The target was small ribosomal subunit protein uS15 from Escherichia coli.

Target sequence: MSLSTEATAKIVSEFGRDANDTGSTEVQVALLTAQINHLQGHFAEHKKDHHSRRGLLRMVSQRRKLLDYLKRKDVARYTQLIERLGLRR

Starting nanobody, numbered sequentially along the chain: EVQLVESGGGLVQPGRSLTLSCAASGFTSEFATDGWYRQAPGKQRELVAAIDFGGTYYADSVKGRFTISRDNAKNSIYLQMNSLRPEDTALYYCARSFVGLDGGPESYWGQGTQVTVSS

All structures and effects on binding described here were computed, and none was measured in an experiment.

The first trial made two substitutions in the binder, Y57W/F98L, and predicted binding was essentially unchanged. In CDR2, Tyr57 had rested against target His38 and His42, whereas the larger tryptophan lay against His46. In CDR3, position 98 only grazed the target with either side chain. One aromatic contact may have replaced another, and the starting design remained the incumbent.

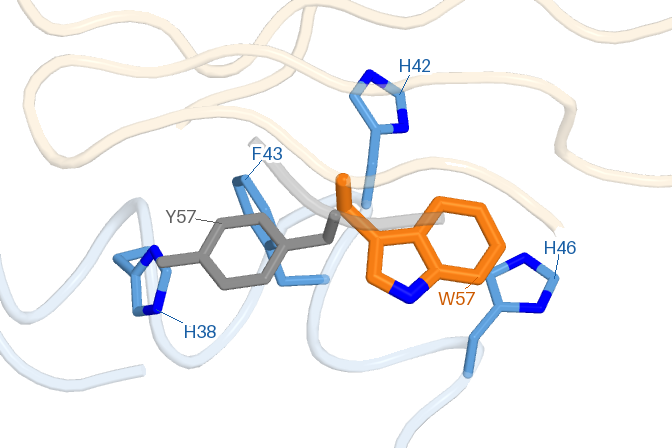
Y57W near target His38, His42 and His46, with the old side chain gray, the new one orange and target residues blue. Only one of the repeated predictions is pictured each time, with dashes for its possible hydrogen bonds; a bond that most other predictions lack is treated as absent in the text.

For E30L, predicted binding was steady. Glu30 in CDR1 sat close to target Glu14, and leucine removed that pairing of negative charges while making little contact itself. Any benefit may have been offset next door, where binder Phe31 lost its contact with target Ala30 and its backbone hydrogen bond to Asn37. The substitution was not kept.

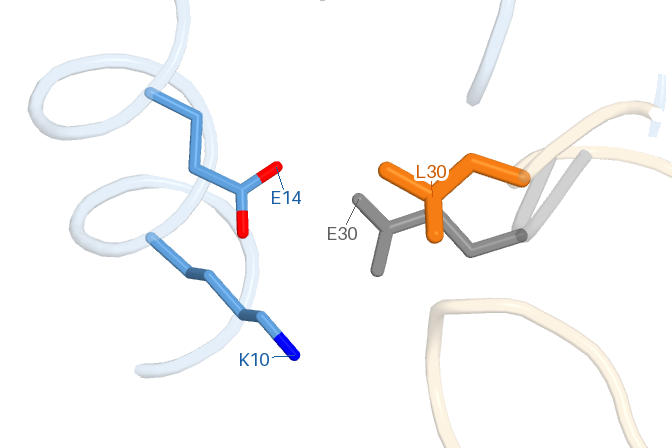
E30L beside target Lys10 and Glu14.

S97H raised the predicted affinity. Ser97 in CDR3 had no stable partner, but the histidine ring reached Gln40 and Gly41 on a target helix. Glycine leaves a helix surface exposed, which plausibly suited a flat ring. Binder Thr33 also gained contacts with target Asn37 and His38, although CDR2 gave up some packing. This variant became the incumbent.

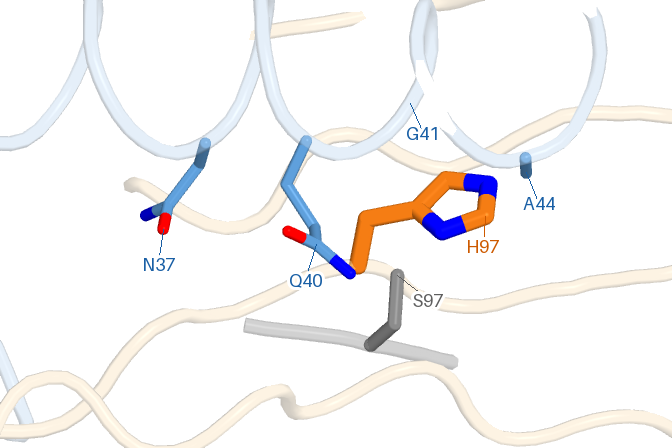
S97H with target Asn37, Gln40, Gly41 and Ala44.

In the F53M variant, modeled recognition of the target was poorer than in the incumbent. Methionine touched the same target residues as this CDR2 phenylalanine, Lys10 and Ile11, but a flexible chain may have covered them less well than a rigid ring. A new salt bridge from binder Glu30 to target Lys10 did not rescue the design, and Phe53 stayed.

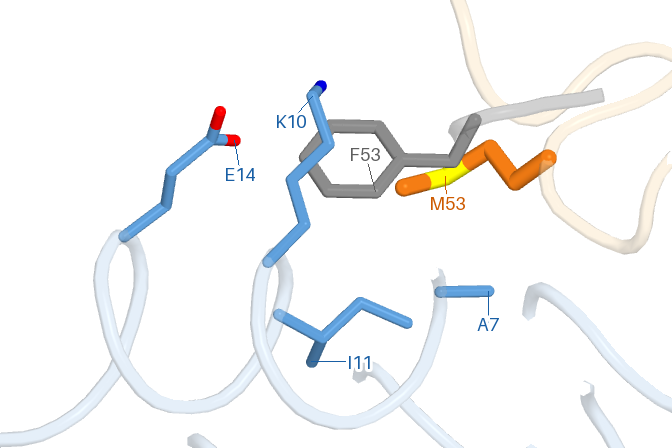
F53M with target Ala7, Lys10, Ile11 and Glu14.

With H97T introduced, binding was expected to stay about the same. Threonine only brushed target Asn37 and Gln40, giving up the ring's packing against Gln40 and Gly41. Elsewhere in the binder, Phe53 and Val99 gained contacts while Phe31 and Thr33 lost some. The incumbent kept His97, though the ring was apparently not the only workable option.

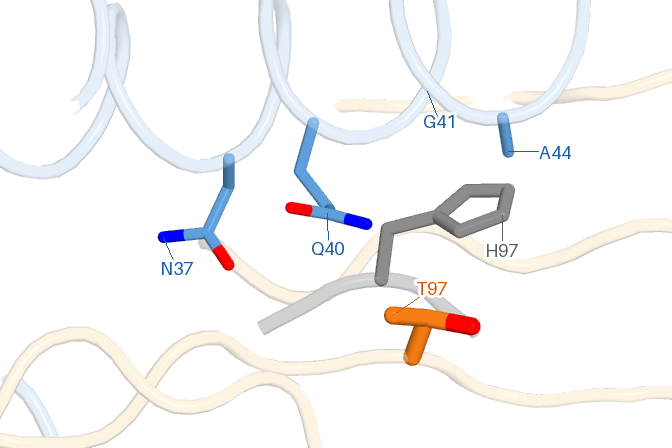
H97T facing target Asn37, Gln40 and Gly41.

The takeaway for S29M/A32H was that predicted binding deteriorated sharply. In CDR1, Ser29 had formed a hydrogen bond to the backbone of target Leu85, which methionine exchanged for packing against Gly86. Binder position 32 stayed at the edge of target Asn37, and binder Phe98 lost two of its packing partners. Added bulk may have disturbed both loops, but the substitutions were not tested separately. Both were dropped.

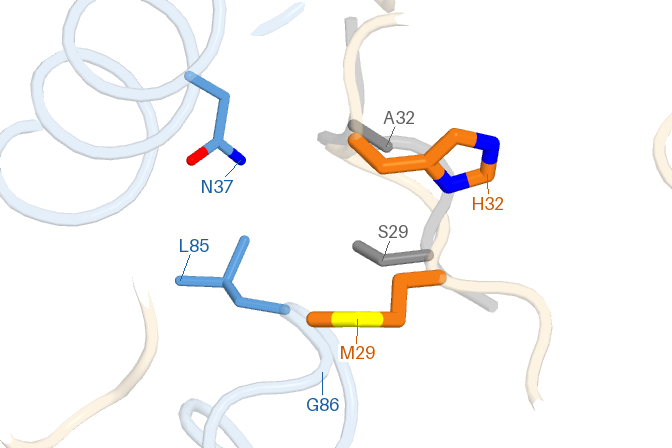
S29M/A32H near target Asn37, Leu85 and Gly86.

The next change was V99S, and the outcome was a predicted decline. Val99 in CDR3 had nestled against target Ile36 and Gln40. Serine made hydrogen bonds to target Asn37 and Arg63 but lost that packing, and its binder neighbor Phe98 came away too. Polar groups must shed water to pair up, so the new bonds probably repaid less than the nonpolar contact had provided. Valine was retained.

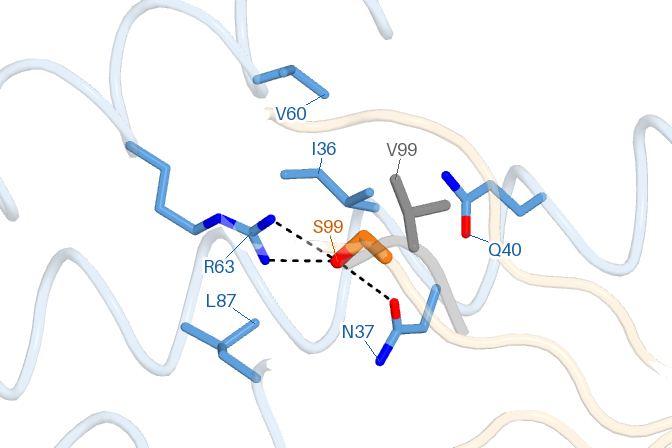
V99S among target Ile36, Asn37, Gln40 and Arg63.

For F53L, computed binding was lower. Leucine held on to target Ile11 but no longer covered Lys10, and a new contact between binder Tyr37 and target Glu45 did not compensate. Together with the methionine result, this suggested that the site favored the breadth of an aromatic ring over hydrophobicity alone. The incumbent stood.

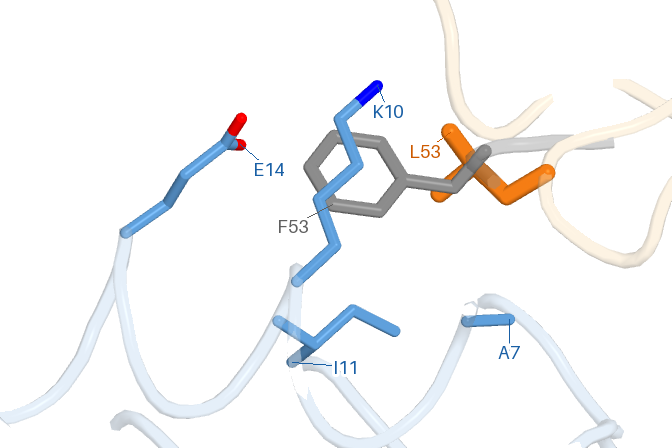
F53L beside target Lys10 and Ile11.

G54H/G100L lowered the predicted affinity, even though both side chains found partners. His54 in CDR2 met target Leu3 and His38, while Leu100 in CDR3 kept the backbone hydrogen bond to target Arg63 and added packing against Arg89. However, binder Phe31 and Thr33 both lost contacts with target Asn37. Filling the space at one or both glycines may have displaced CDR1, and neither substitution was adopted.

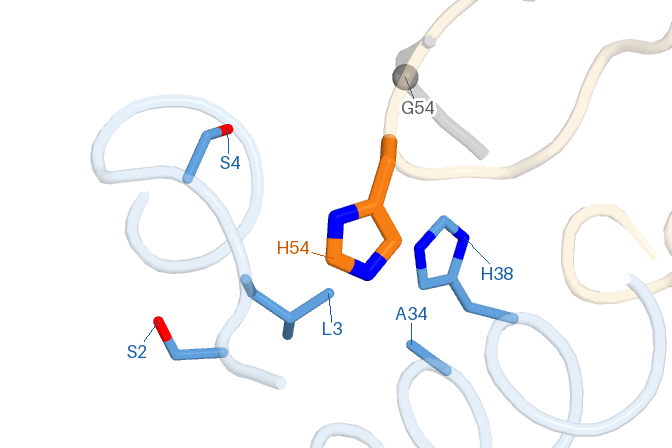
G54H near target Leu3 and His38, with the old binder laid onto the new pose.

In the G55E/F98H variant, modeled recognition was far poorer than in the incumbent. Glu55 in CDR2 gained hydrogen bonds to target Ser4, where glycine had made no lasting contact. Binder His98 bonded to the backbone of target Gly86 but lost phenylalanine's packing across Asn37, Gly86 and Leu87. A more polar ring may have suited that patch badly, though the paired change left the cause open. The pair was discarded.

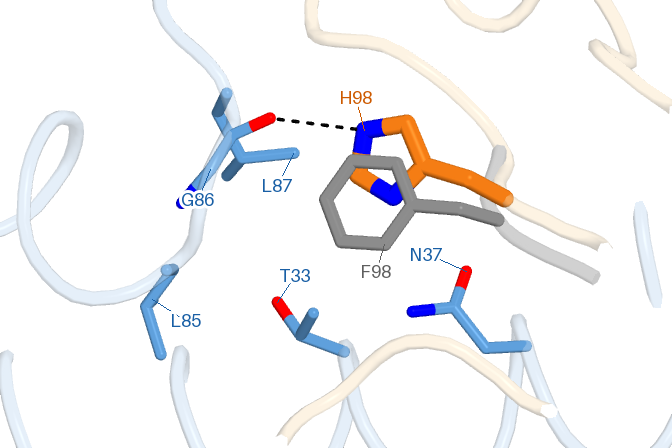
F98H with target Asn37, Gly86 and Leu87.

Once F31N was introduced, binding was predicted to weaken greatly. Phe31 in CDR1 had occupied a largely nonpolar pocket formed by target Ile11, Phe15, Ala30, Thr33, Ala34 and Leu85. With the small, polar asparagine, the binder could not be placed reliably, so there were no new contacts to interpret. Phe31, which stayed, appeared to anchor the interface.

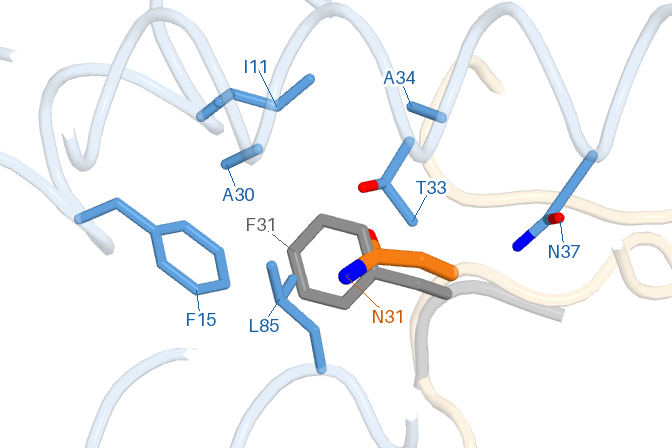
F31N among target Ile11, Phe15, Ala30, Thr33, Ala34 and Leu85.

The verdict on H97Q was that predicted binding deteriorated. Glutamine found no stable partner where histidine had lain against target Gln40 and Gly41, and binder Thr33 lost the contacts it had gained with S97H. Serine and glutamine, the poorer residues here, both failed to engage the helix, so even threonine's light touch may have mattered. His97 remained.

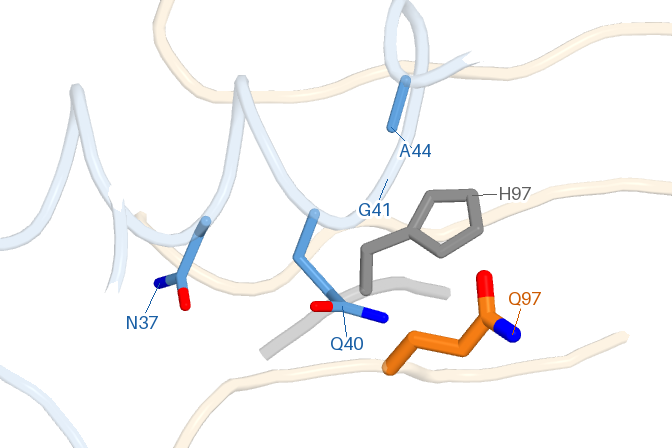
H97Q opposite target Gln40, Gly41 and Ala44.

The binder next received T33N/E106D, and the outcome was a predicted improvement. Asn33 in CDR1 still lay against target Asn37 and His38, though without threonine's hydrogen bonds to their backbone. In CDR3, Glu106 had only skimmed target Gln40, whereas the shorter aspartate formed a salt bridge with Arg89. That charge pair was a plausible contributor, but neither substitution was tried alone. Both passed into the new incumbent.

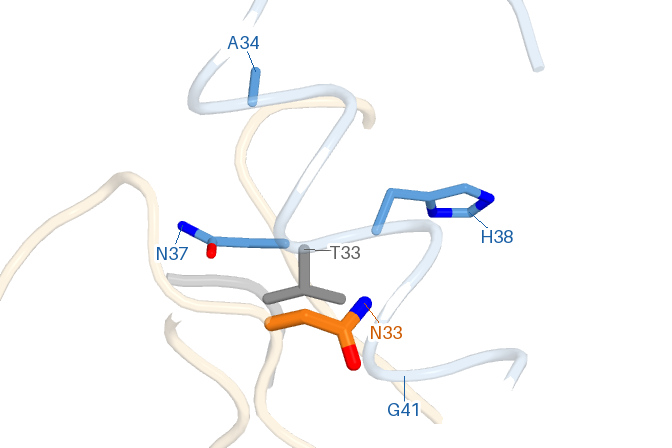
T33N with target Ala34, Asn37, His38 and Gly41.

For N33P, predicted binding was much lower. Asparagine had sat against target Asn37 and His38, and the proline variant gave no trustworthy bound arrangement. Proline restricts the backbone and lacks an amide hydrogen, so it may have distorted the loop carrying binder Phe31. Asn33 was kept.

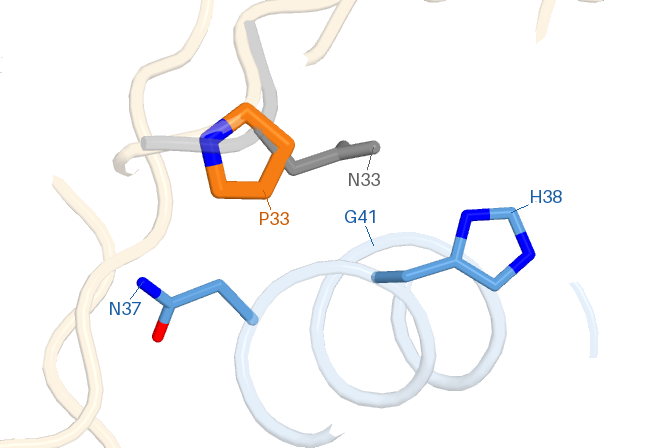
N33P beside target Asn37, His38 and Gly41.

F27Y/F53L reduced the expected affinity. Tyr27 in CDR1 settled against target Gly86, which phenylalanine had only grazed. Binder Leu53, however, made just glancing contact where Phe53 had covered target Ala7, Lys10, Ile11 and Ala34. The decline echoed F53L alone, while tyrosine's own effect remained uncertain. Neither was carried forward.

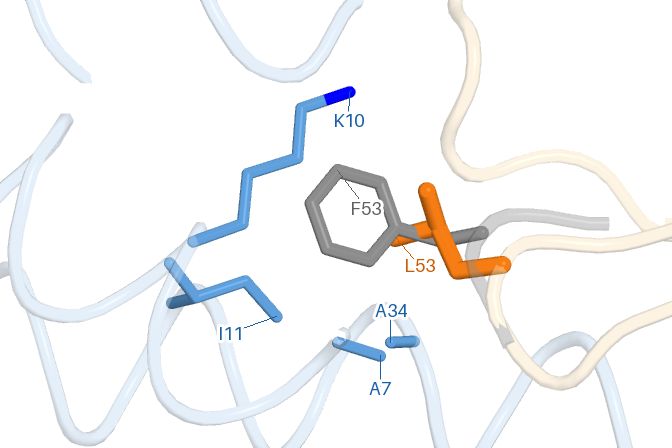
F53L with target Ala7, Lys10, Ile11 and Ala34.

In the S107T variant, modeled recognition improved over the incumbent. Both side chains offered a hydroxyl from CDR3 for a hydrogen bond to target Gln40, and binder Asp106 now packed against that glutamine too. Threonine's branching may have steadied this stretch of loop, although so small a change in contacts explained the gain only partly. This variant became the incumbent.

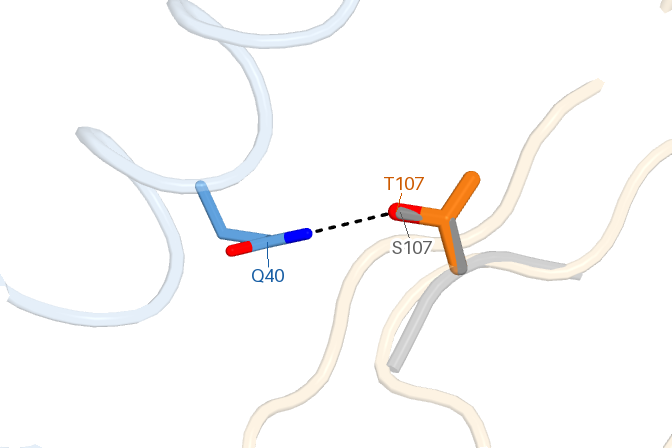
S107T next to target Gln40.

With F31R in place, binding was expected to weaken. Arginine kept contact with target Phe15, Thr33 and Leu85, preserved the backbone hydrogen bond to Asn37 and added a salt bridge to Glu14. It no longer packed against target Ile11, Ala30 or Ala34. Its long hydrocarbon stem probably filled part of the pocket, which would explain a milder loss than with asparagine. Phenylalanine was retained.

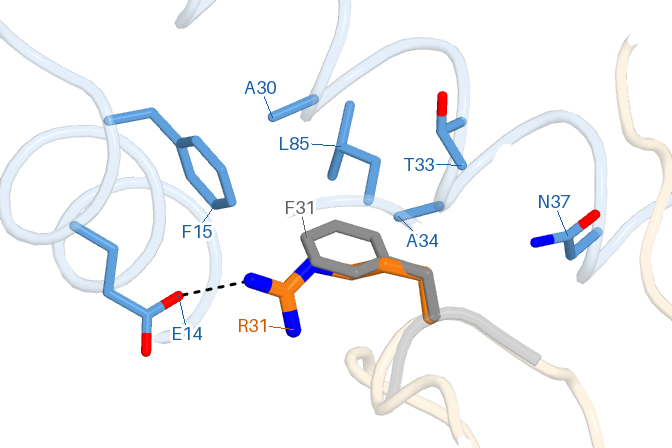
F31R among target Glu14, Phe15, Thr33, Asn37 and Leu85.

The takeaway for F27I/E30I was a steep drop in predicted binding. Binder Phe27 had by now come to rest against target Arg89, whereas Ile27 only brushed Gly86. Binder Ile30 removed the like charge near target Glu14 but found no partner, and framework Trp109 lost contact with target Ala44. Since E30L had been neutral in an earlier design, the lost ring was the likelier cause, though this was not isolated. The incumbent was unchanged.

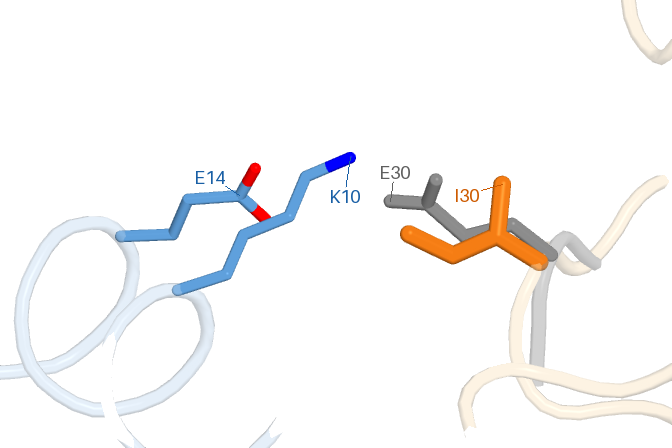
E30I near target Lys10 and Glu14.

The best design overall carried T33N/S97H/E106D/S107T. It was predicted to bind far better than the starting nanobody, with a confidently modeled interface.

Final sequence: EVQLVESGGGLVQPGRSLTLSCAASGFTSEFANDGWYRQAPGKQRELVAAIDFGGTYYADSVKGRFTISRDNAKNSIYLQMNSLRPEDTALYYCARHFVGLDGGPDTYWGQGTQVTVSS

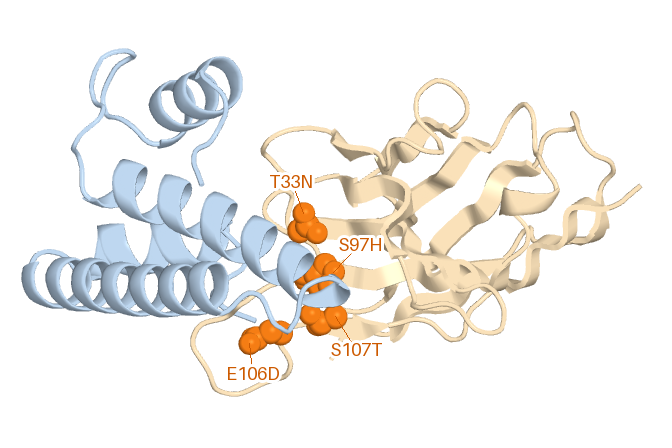
The final complex, with the target pale blue, the binder pale orange and the side chains changed by T33N/S97H/E106D/S107T as orange spheres.

Taken together, the predictions favored a binder built around well-fitted nonpolar side chains. Phe31 filled the pocket bounded by target Ile11, Phe15, Ala34 and Leu85, Phe53 spread a ring over target Lys10 and Ile11, and Val99 met target Ile36 and Gln40. Binder Phe27 and Phe98 covered the target's C-terminal loop, although the evidence for them came only from paired substitutions, and a pair containing Leu98 was tolerated early on.

Along the target helix from Asn37 to Gly41, the models favored polar side chains that stayed in contact: histidine at binder position 97, with threonine about as good, and a hydrogen-bonding threonine at 107. Binder Asn33 and Asp106 were favored as a pair, though the aspartate ended up against target Gln40 without its earlier salt bridge.

The predictions disfavored polar or charged replacements for binder Phe31, nonaromatic ones for Phe53, serine at 99, glutamine at 97 and proline at 33, as well as bulkier pairs at 29 and 32 or at 54 and 100. New hydrogen bonds and salt bridges did not make up for lost packing at the nonpolar anchors.